The target is methylated-DNA--protein-cysteine methyltransferase from Pseudomonadota, a protein that repairs alkylated DNA.

Target sequence: MPLATHTYPSPLGDLLAVFTARGLGLLEFAGQPRVERELAQVQAARGDAALESTALHAWTAQLGLELSEYFAGRRRRFELPLDLVGTPFQQRVWQALRAIPYGQTWSYAQQAKHIGQPSATRAVAAANGQNKISIVVPCHRVIGSKGQLTGYGGGLPRKAWLLRLEQGTEQGLEPGQQAAPPASPLGVGGA

The binder is a 64-residue minibinder with two helices.

Starting sequence: MSEKDYRFLKYFIEEFIKHANWLKEDLKDWREDGKEPPKEELQQYKKALSKDARDIIKILEKNL

Predicted complex (target, then binder):
């Protein structure tokens, strides 16, 4: 059974969400080629489980509220249940992202050390690039010590904006307001 | 080929090259350290390179 999608306006462009029976499985800026592939991966892994419509409505509303509060600068933590569809290595990498406090950044080396694999920095960076749950799993909070291992699926202008918001140097915006347009027309790449 | 497809193709090729170079550097480091390449890291590189290759091929197919 096809998984339902939902679109959320944001100051940085529309976000596409997919929920599974376990929680939020995908959140990506719309209009990127990666979205189709990521949706197919979540569908293949989770598409047989029915999601009860009352639960779907509750999580859809909760994500909308939490995103609105986040972009306004009023929310630091997301409480929505997540479904991290990926390999055991990817799940360790993505779970480590959730430990990075709002307003702070880690290097890829710090992330690798956190998961107990300090020599795996480049593989960690590659796994960050395959994060399907933008913002809520905060791959934007990981930066290179000299910028050599960088990227962001939504583009570097969006990454910079998110970091400035979290560091208090960007004014928060409501869902109907727009930040300056993102510079990257593709929005492809890893965090 | 449209300008948009040209830019996508070029970008995905650059992503493939980046991930291939990261694997090449890790192979060098593992050999210098006397380590067997860790299976989980090889699996991650397989997934990253496969993703990049699929994106490239999809644009090529669209334009053939």
């Amino acid at each position: 059974m096809p998984l339902a999608t939902h679109t959320y306006p944001s100051p940085l462009g529309d976000l596409l969400a997919v929920f599974t029976a376990r929680g939020l499985g995908l959140l990506e800026f719309a209009g990127q080629p990666r979205v189709e592939r990521e949706l197919a991966q979540v569908q293949a892994a989770r598409g047989d489980a029915a999601l009860e419509s009352t639960a779907l409505h509750a999580w859809t509303a909760q994500l909308g509220l939490e995103l609105s509060e986040y972009f306004a600068g009023r929310r630091r933590r997301f409480e929505l249940p997540l479904d991290l569809v990926g390999t055991p290595f990817q799940q360790r990498v993505w779970q480590a992202l959730r430990a990075i406090p709002y307003g702070q950044t880690w290097s890829y080396a710090q992330q690798a050390k956190h998961i107990g694999q300090p020599s795996a920095t480049r593989a960690v960076a590659a796994a960050n690039g395959q994060n399907k749950i933008s913002i809520v799993v905060p791959c934007h909070r990981v930066i290179g010590s000299k910028g050599q291992l960088t990227g962001y699926g939504g583009g570097l202008p969006r990454k910079a904006w998110l970091l400035r918001l979290e560091q208090g140097t960007e004014q928060g915006l409501e869902p109907g307001q727009q930040a300056a347009p993102p510079a990257s027309p593709l929005g492809v790449g890893g965090a | 080929m449209s300008e948009k497809d040209y830019r996508f193709l070029k970008y995905f090729i650059e992503e493939f090259i980046k991930h291939a170079n990261w694997l090449k550097e890790d192979l060098k480091d593992w050999r210098e350290d006397g380590k067997e390449p860790p299976k989980e890291e090889l699996q991650q590189y397989k997934k990253a390179l496969s993703k990049d290759a699929r994106d490239i091929i999809k644009i090529l197919e669209k334009n053939l």

The site on the target is mostly helical. An alanine-rich patch (A123, A125, A126, A127) is bordered by F89, Q90, R122 and Q130, while a second region presents P33, R34, E36 and R37.

Nothing here has been assayed: all structures and all effects on binding are computed predictions. Each trial makes one or more swaps in the binder and is compared with the baseline, the best design up to that point.

Problem: Binder K47, on helix 2, rests against target T87 and Q90. Could you tell me whether K47N improves affinity?

Solution: No, predicted affinity drops, and the starting design remains the baseline. The variant cannot be placed reliably, so its contacts are unknown. Asparagine may lose some of lysine's packing in this setting, though that need not make lysine essential.

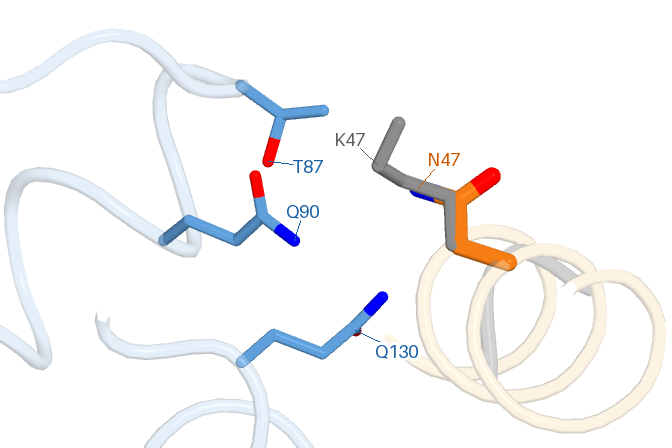
K47N beside target T87, Q90 and Q130, with the old side chain gray, the new one orange and target residues blue. In every panel, a dashed line is a polar contact in that particular model; the description keeps to bonds found in a majority of the models.

Problem: Binder Y45, on helix 2, lies against target A123. Would Y45F hurt how the binder sticks?

Solution: No, it should help a great deal, and Y45F enters the baseline. F45 touches target R122 as well as A123. Removing the hydroxyl probably suits a nonpolar surface made of alanine and arginine's carbon stem. Among other shifts, binder Y11 and E15 gain polar contacts with target R34, while binder Q44 loses its hydrogen bond to target Q90.

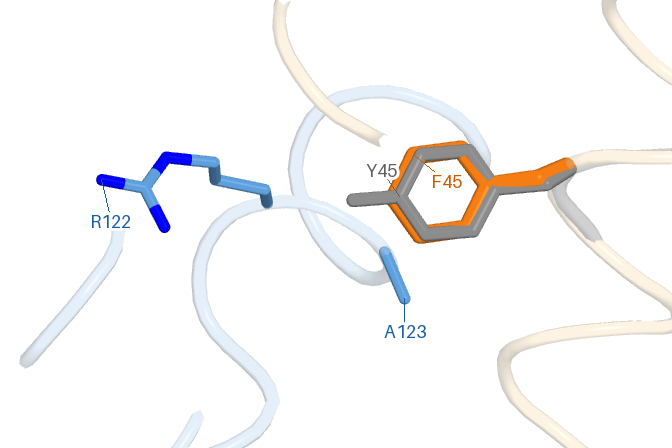
Y45F with target R122 and A123.

Problem: Binder Q44, on helix 2, covers target F89, A123, A126 and A127 and hydrogen-bonds to Q130. What affinity change is expected for Q44F?

Solution: A large predicted decrease, so the baseline keeps Q44. No dependable pose emerges. A rigid ring that cannot make glutamine's hydrogen bond may be hard for this particular baseline to accommodate.

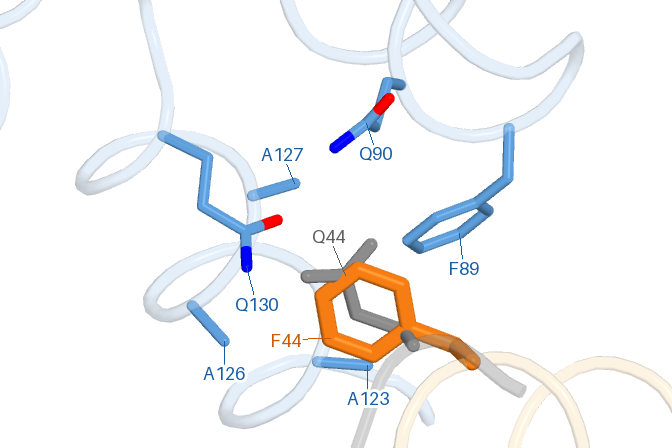
Q44F among target F89, Q90, A123, A126, A127 and Q130.

Problem: Binder F45 leans on target R122 and A123. Does F45Q improve affinity?

Solution: No, modelled affinity falls sharply, and F45 stays. The variant's placement is uncertain, but both glutamine and tyrosine trail phenylalanine, which suggests that this spot prefers a wholly nonpolar side chain.

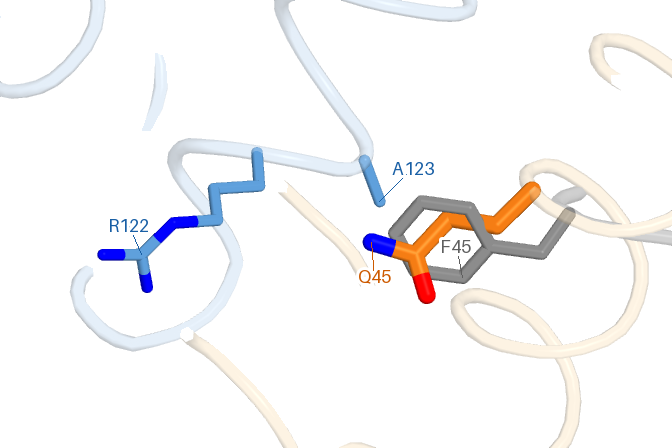
F45Q with target R122 and A123.

Problem: Binder W22, on helix 1, lies over target R122, A125 and A126, and binder E41, on helix 2, touches target A120 and A123. Would W22L/E41R hurt binding?

Solution: Yes, it is predicted to hurt badly, and neither swap is kept. There is no trustworthy pose to inspect. Leucine offers less surface than tryptophan, and arginine could bring positive charge near target R122, but the two effects cannot be separated.

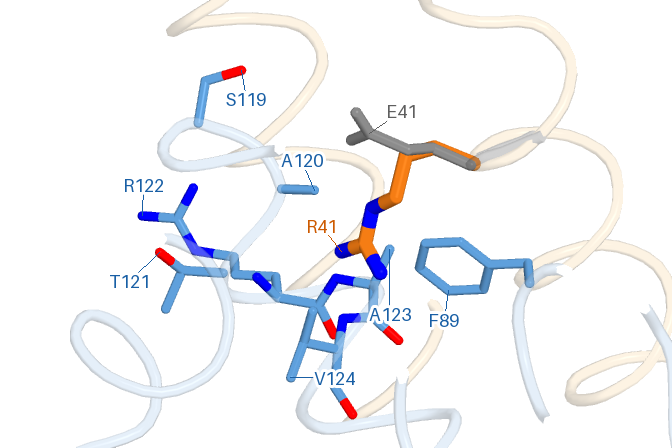
E41R, with the variant laid onto the baseline's pose, near target F89 and S119 through V124.

Problem: Binder D52, on helix 2, forms a salt bridge with target R34. What is the expected affinity change for D52R?

Solution: A large computed decrease, leaving the baseline unchanged. The binder finds no clear position on the target. Reversing the charge probably turns attraction to target R34 into repulsion.

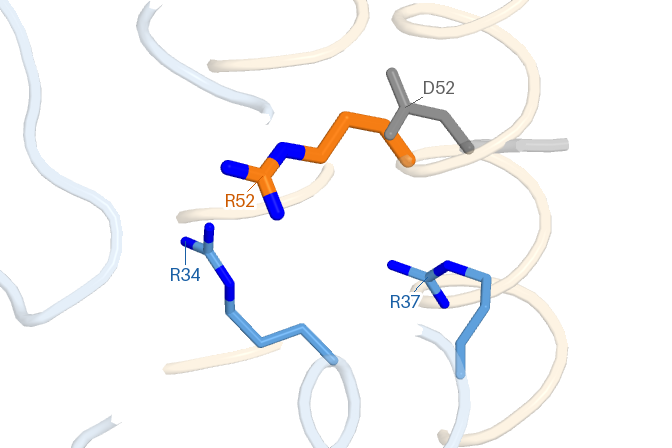
D52R near target R34 and R37.

Problem: Binder K51, on helix 2, presses against target R37, which is also positively charged. Can you tell me whether K51D improves affinity?

Solution: Yes, predicted affinity improves, and K51D joins Y45F in the baseline. D51 makes a salt bridge with target R37 and hydrogen bonds to target Q41 and Q130. Replacing repulsion with attraction is the likely cause. Nearby, binder Q44 regains its bond to target Q90, although binder Y11 and E15 lose their links to target R34.

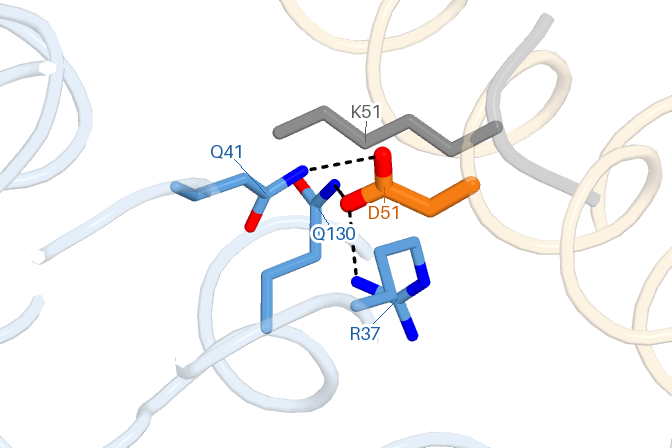
K51D with target R37, Q41 and Q130.

Problem: Binder E25, on helix 1, lies along target R122 and forms a salt bridge with it. Would E25K weaken binding?

Solution: No, the prediction shows no real effect, and the baseline keeps E25. K25 still touches target R122, without the salt bridge. That bridge may be dispensable because binder D26 and D29 can pair with the same arginine.

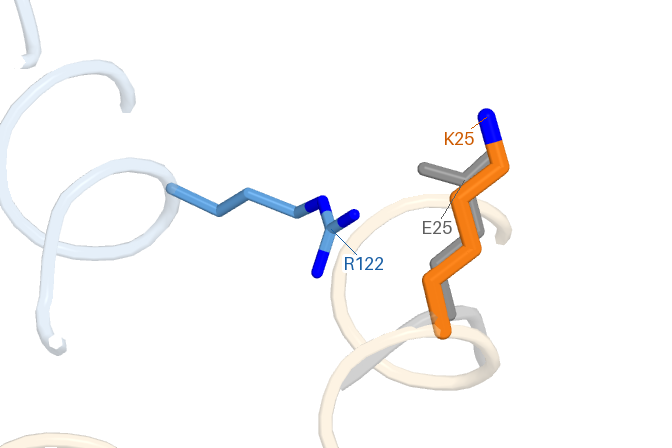
E25K beside target R122.

Problem: Binder Q44 now hydrogen-bonds to target Q90 and Q130 while covering F89 and the alanine patch. What should Q44K do to affinity?

Solution: A large decrease is predicted, so Q44 stays. The complex is too uncertain to show new contacts. A long, positively charged side chain is plausibly costly to bury against this largely nonpolar patch.

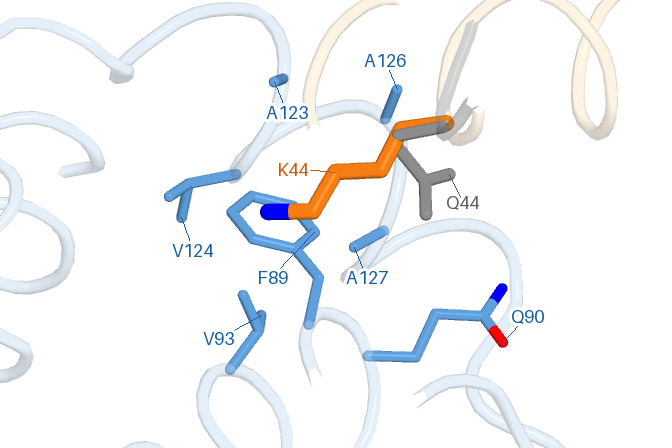
Q44K, laid onto the baseline's pose, among target F89, Q90, V93, A123, V124, A126 and A127.

Problem: Binder Q44 has those same contacts, in a baseline that has gained D51 since phenylalanine was last tried here. Does Q44F improve affinity now?

Solution: No, computed affinity is steady, and the swap is not kept. F44 lies against target F89, Q90, A123, A126, A127 and Q130, so packing may offset the lost hydrogen bonds. The contrast with its earlier steep drop shows that a swap's effect can depend on the rest of the binder, though the contacts do not reveal how.

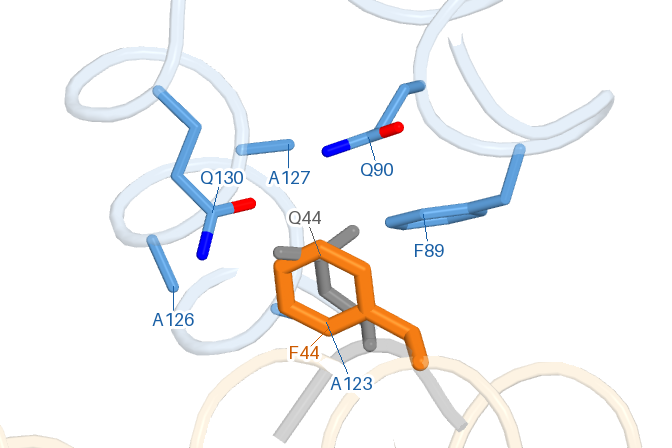
Q44F with target F89, Q90, A123, A126, A127 and Q130.

Problem: Binder A48, on helix 2, only grazes target A126 and Q130. Would A48L hurt how the binder sticks?

Solution: No, little effect is expected, and the baseline stands. L48 makes fuller contact with both residues, but the pose shifts, and binder Q44 loses contacts with target Q90, A123 and A126. The gains and losses may cancel.

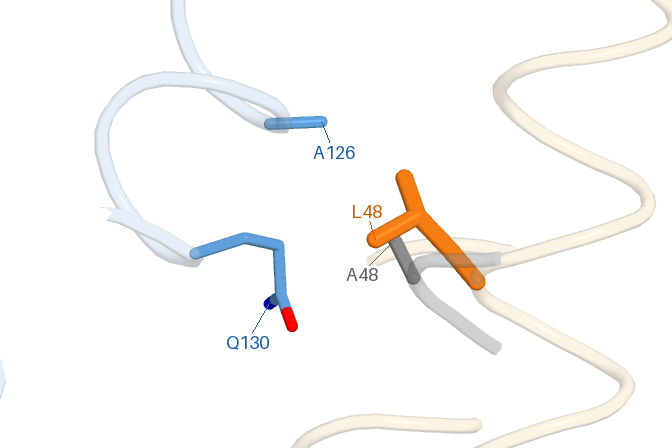
A48L beside target A126 and Q130.

Problem: Binder K47 touches target T87 and Q90, and has a backbone hydrogen bond with target Q130. What is the expected affinity change for K47D?

Solution: None to speak of is predicted, so K47 remains. D47 keeps the backbone bond and loses the packing. In this baseline, neither lysine's reach nor its charge appears to matter much.

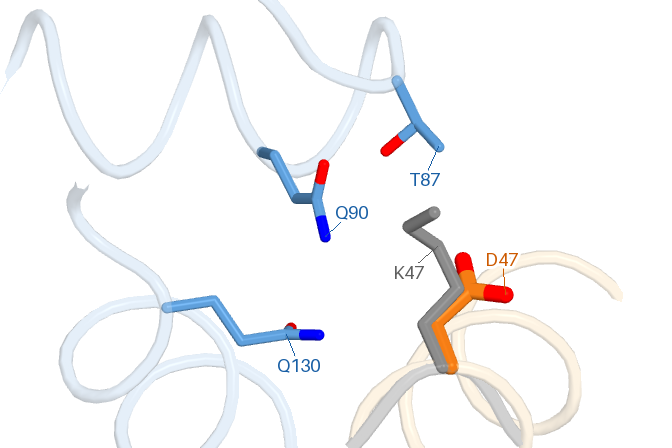
K47D with target T87, Q90 and Q130.

Problem: Binder A48 sits just within reach of target A126 and Q130. Could you tell me whether A48S improves affinity?

Solution: No, modelled affinity holds steady, and A48 stays. Serine brushes the same two residues, so its hydroxyl seems to add little.

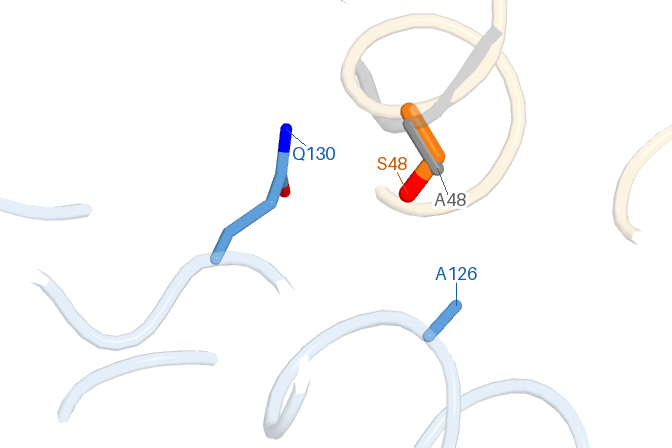
A48S beside target A126 and Q130.

Problem: Binder E25 meets target R122 through both packing and charge. Would E25P hurt binding?

Solution: No, it is predicted to make no real difference, and the baseline is unchanged. P25 touches target R122 without a salt bridge, again suggesting that this bridge is optional. Proline often strains a helix, but no net penalty shows here.

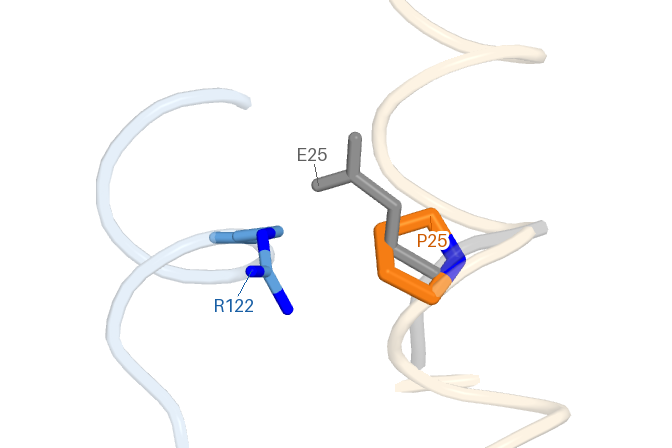
E25P beside target R122.

Problem: Binder Q44 covers target F89 and the alanine patch and bonds to Q90 and Q130, while binder K47 contacts target T87, Q90 and Q130. What affinity change is expected for Q44T/K47N?

Solution: A predicted increase, and both swaps enter the baseline. T44 retains the packing and has a backbone hydrogen bond with target Q130, while N47 only skims lysine's former partners. Binder F45 now reaches target A126, and binder D51 loses its bond to target Q130. Compact threonine may let the helix settle more snugly, but neither swap can be credited alone.

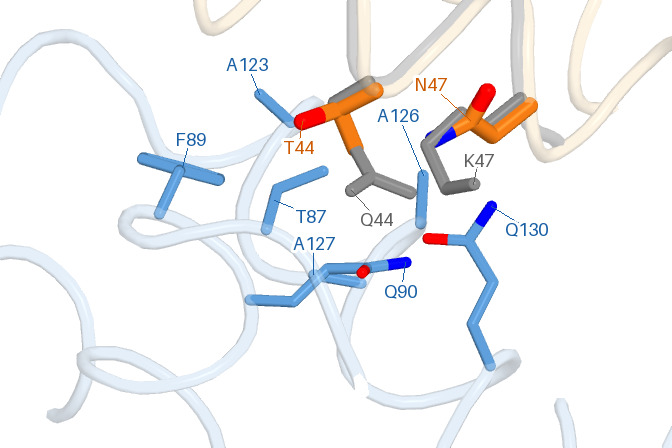
Q44T/K47N among target T87, F89, Q90, A123, A126, A127 and Q130.

Problem: Binder F8, on helix 1, rests on target Q32 and P33. Binder E40, on helix 2, touches target F89, forms a salt bridge with R92 and hydrogen-bonds to Q117. Does F8T/E40L improve affinity?

Solution: No, predicted affinity drops, and neither swap is kept. T8 retains only target P33, and L40 only target F89. The cost could come from the lost ring, the lost polar bonds or both.

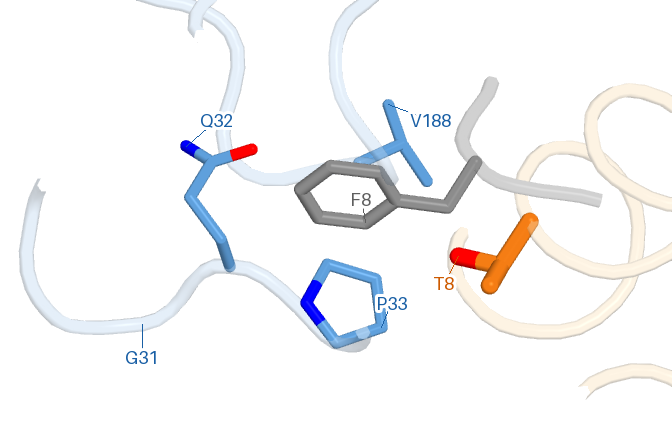
F8T near target G31, Q32, P33 and V188.

Problem: Binder D55, on helix 2, lies against target R34 and R37, with a salt bridge to the latter. Would D55E hurt binding?

Solution: Yes, it is predicted to hurt greatly, so D55 stays. E55 keeps the salt bridge, but its packing moves to target P33. Binder F8, R54 and I59 lose contact with target Q32, R37 and P33, respectively. One extra methylene seems to disturb the local fit even with the charge preserved.

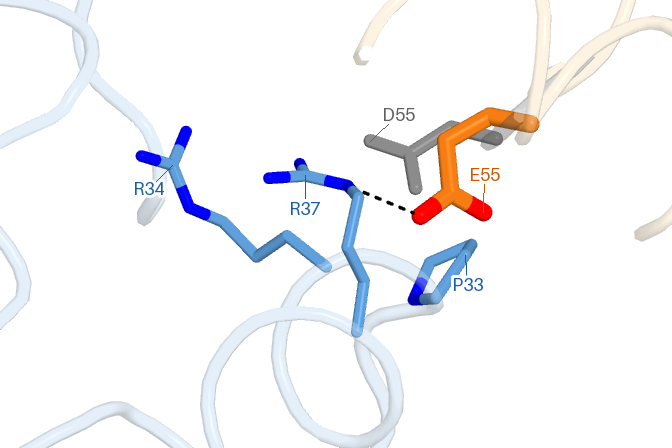
D55E with target P33, R34 and R37.

The best design in the series carries Q44T/Y45F/K47N/K51D and is predicted to bind far better than the start.

Final sequence: MSEKDYRFLKYFIEEFIKHANWLKEDLKDWREDGKEPPKEELQTFKNALSDDARDIIKILEKNL

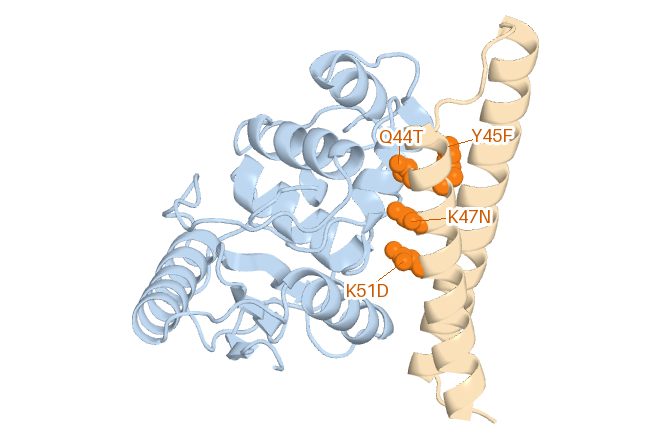
The whole final complex, with the target pale blue, the binder pale orange and side chains that differ from the start as orange spheres.

Over the target's alanine patch, the predictions favor uncharged packing from binder W22, T44 and F45. Position 45 does best with phenylalanine and much worse with the polar alternatives tried. Position 44 accepts glutamine or, alongside N47, threonine; lysine fares badly there, and phenylalanine depends on context. W22 makes broad contact, but its contribution is not isolated.

Facing target R34 and R37, the predictions favor aspartates at binder positions 51, 52 and 55. Positive charge at 51 or 52 and the longer glutamate at 55 are best avoided. Binder F8, E40 and E41 are prudent to keep, though the evidence comes only from paired swaps. Binder positions 25 and 48 tolerate the swaps tried, as does 47 in the later baselines, so the predicted demands center on close packing at the alanine patch and short acidic side chains at that arginine pair.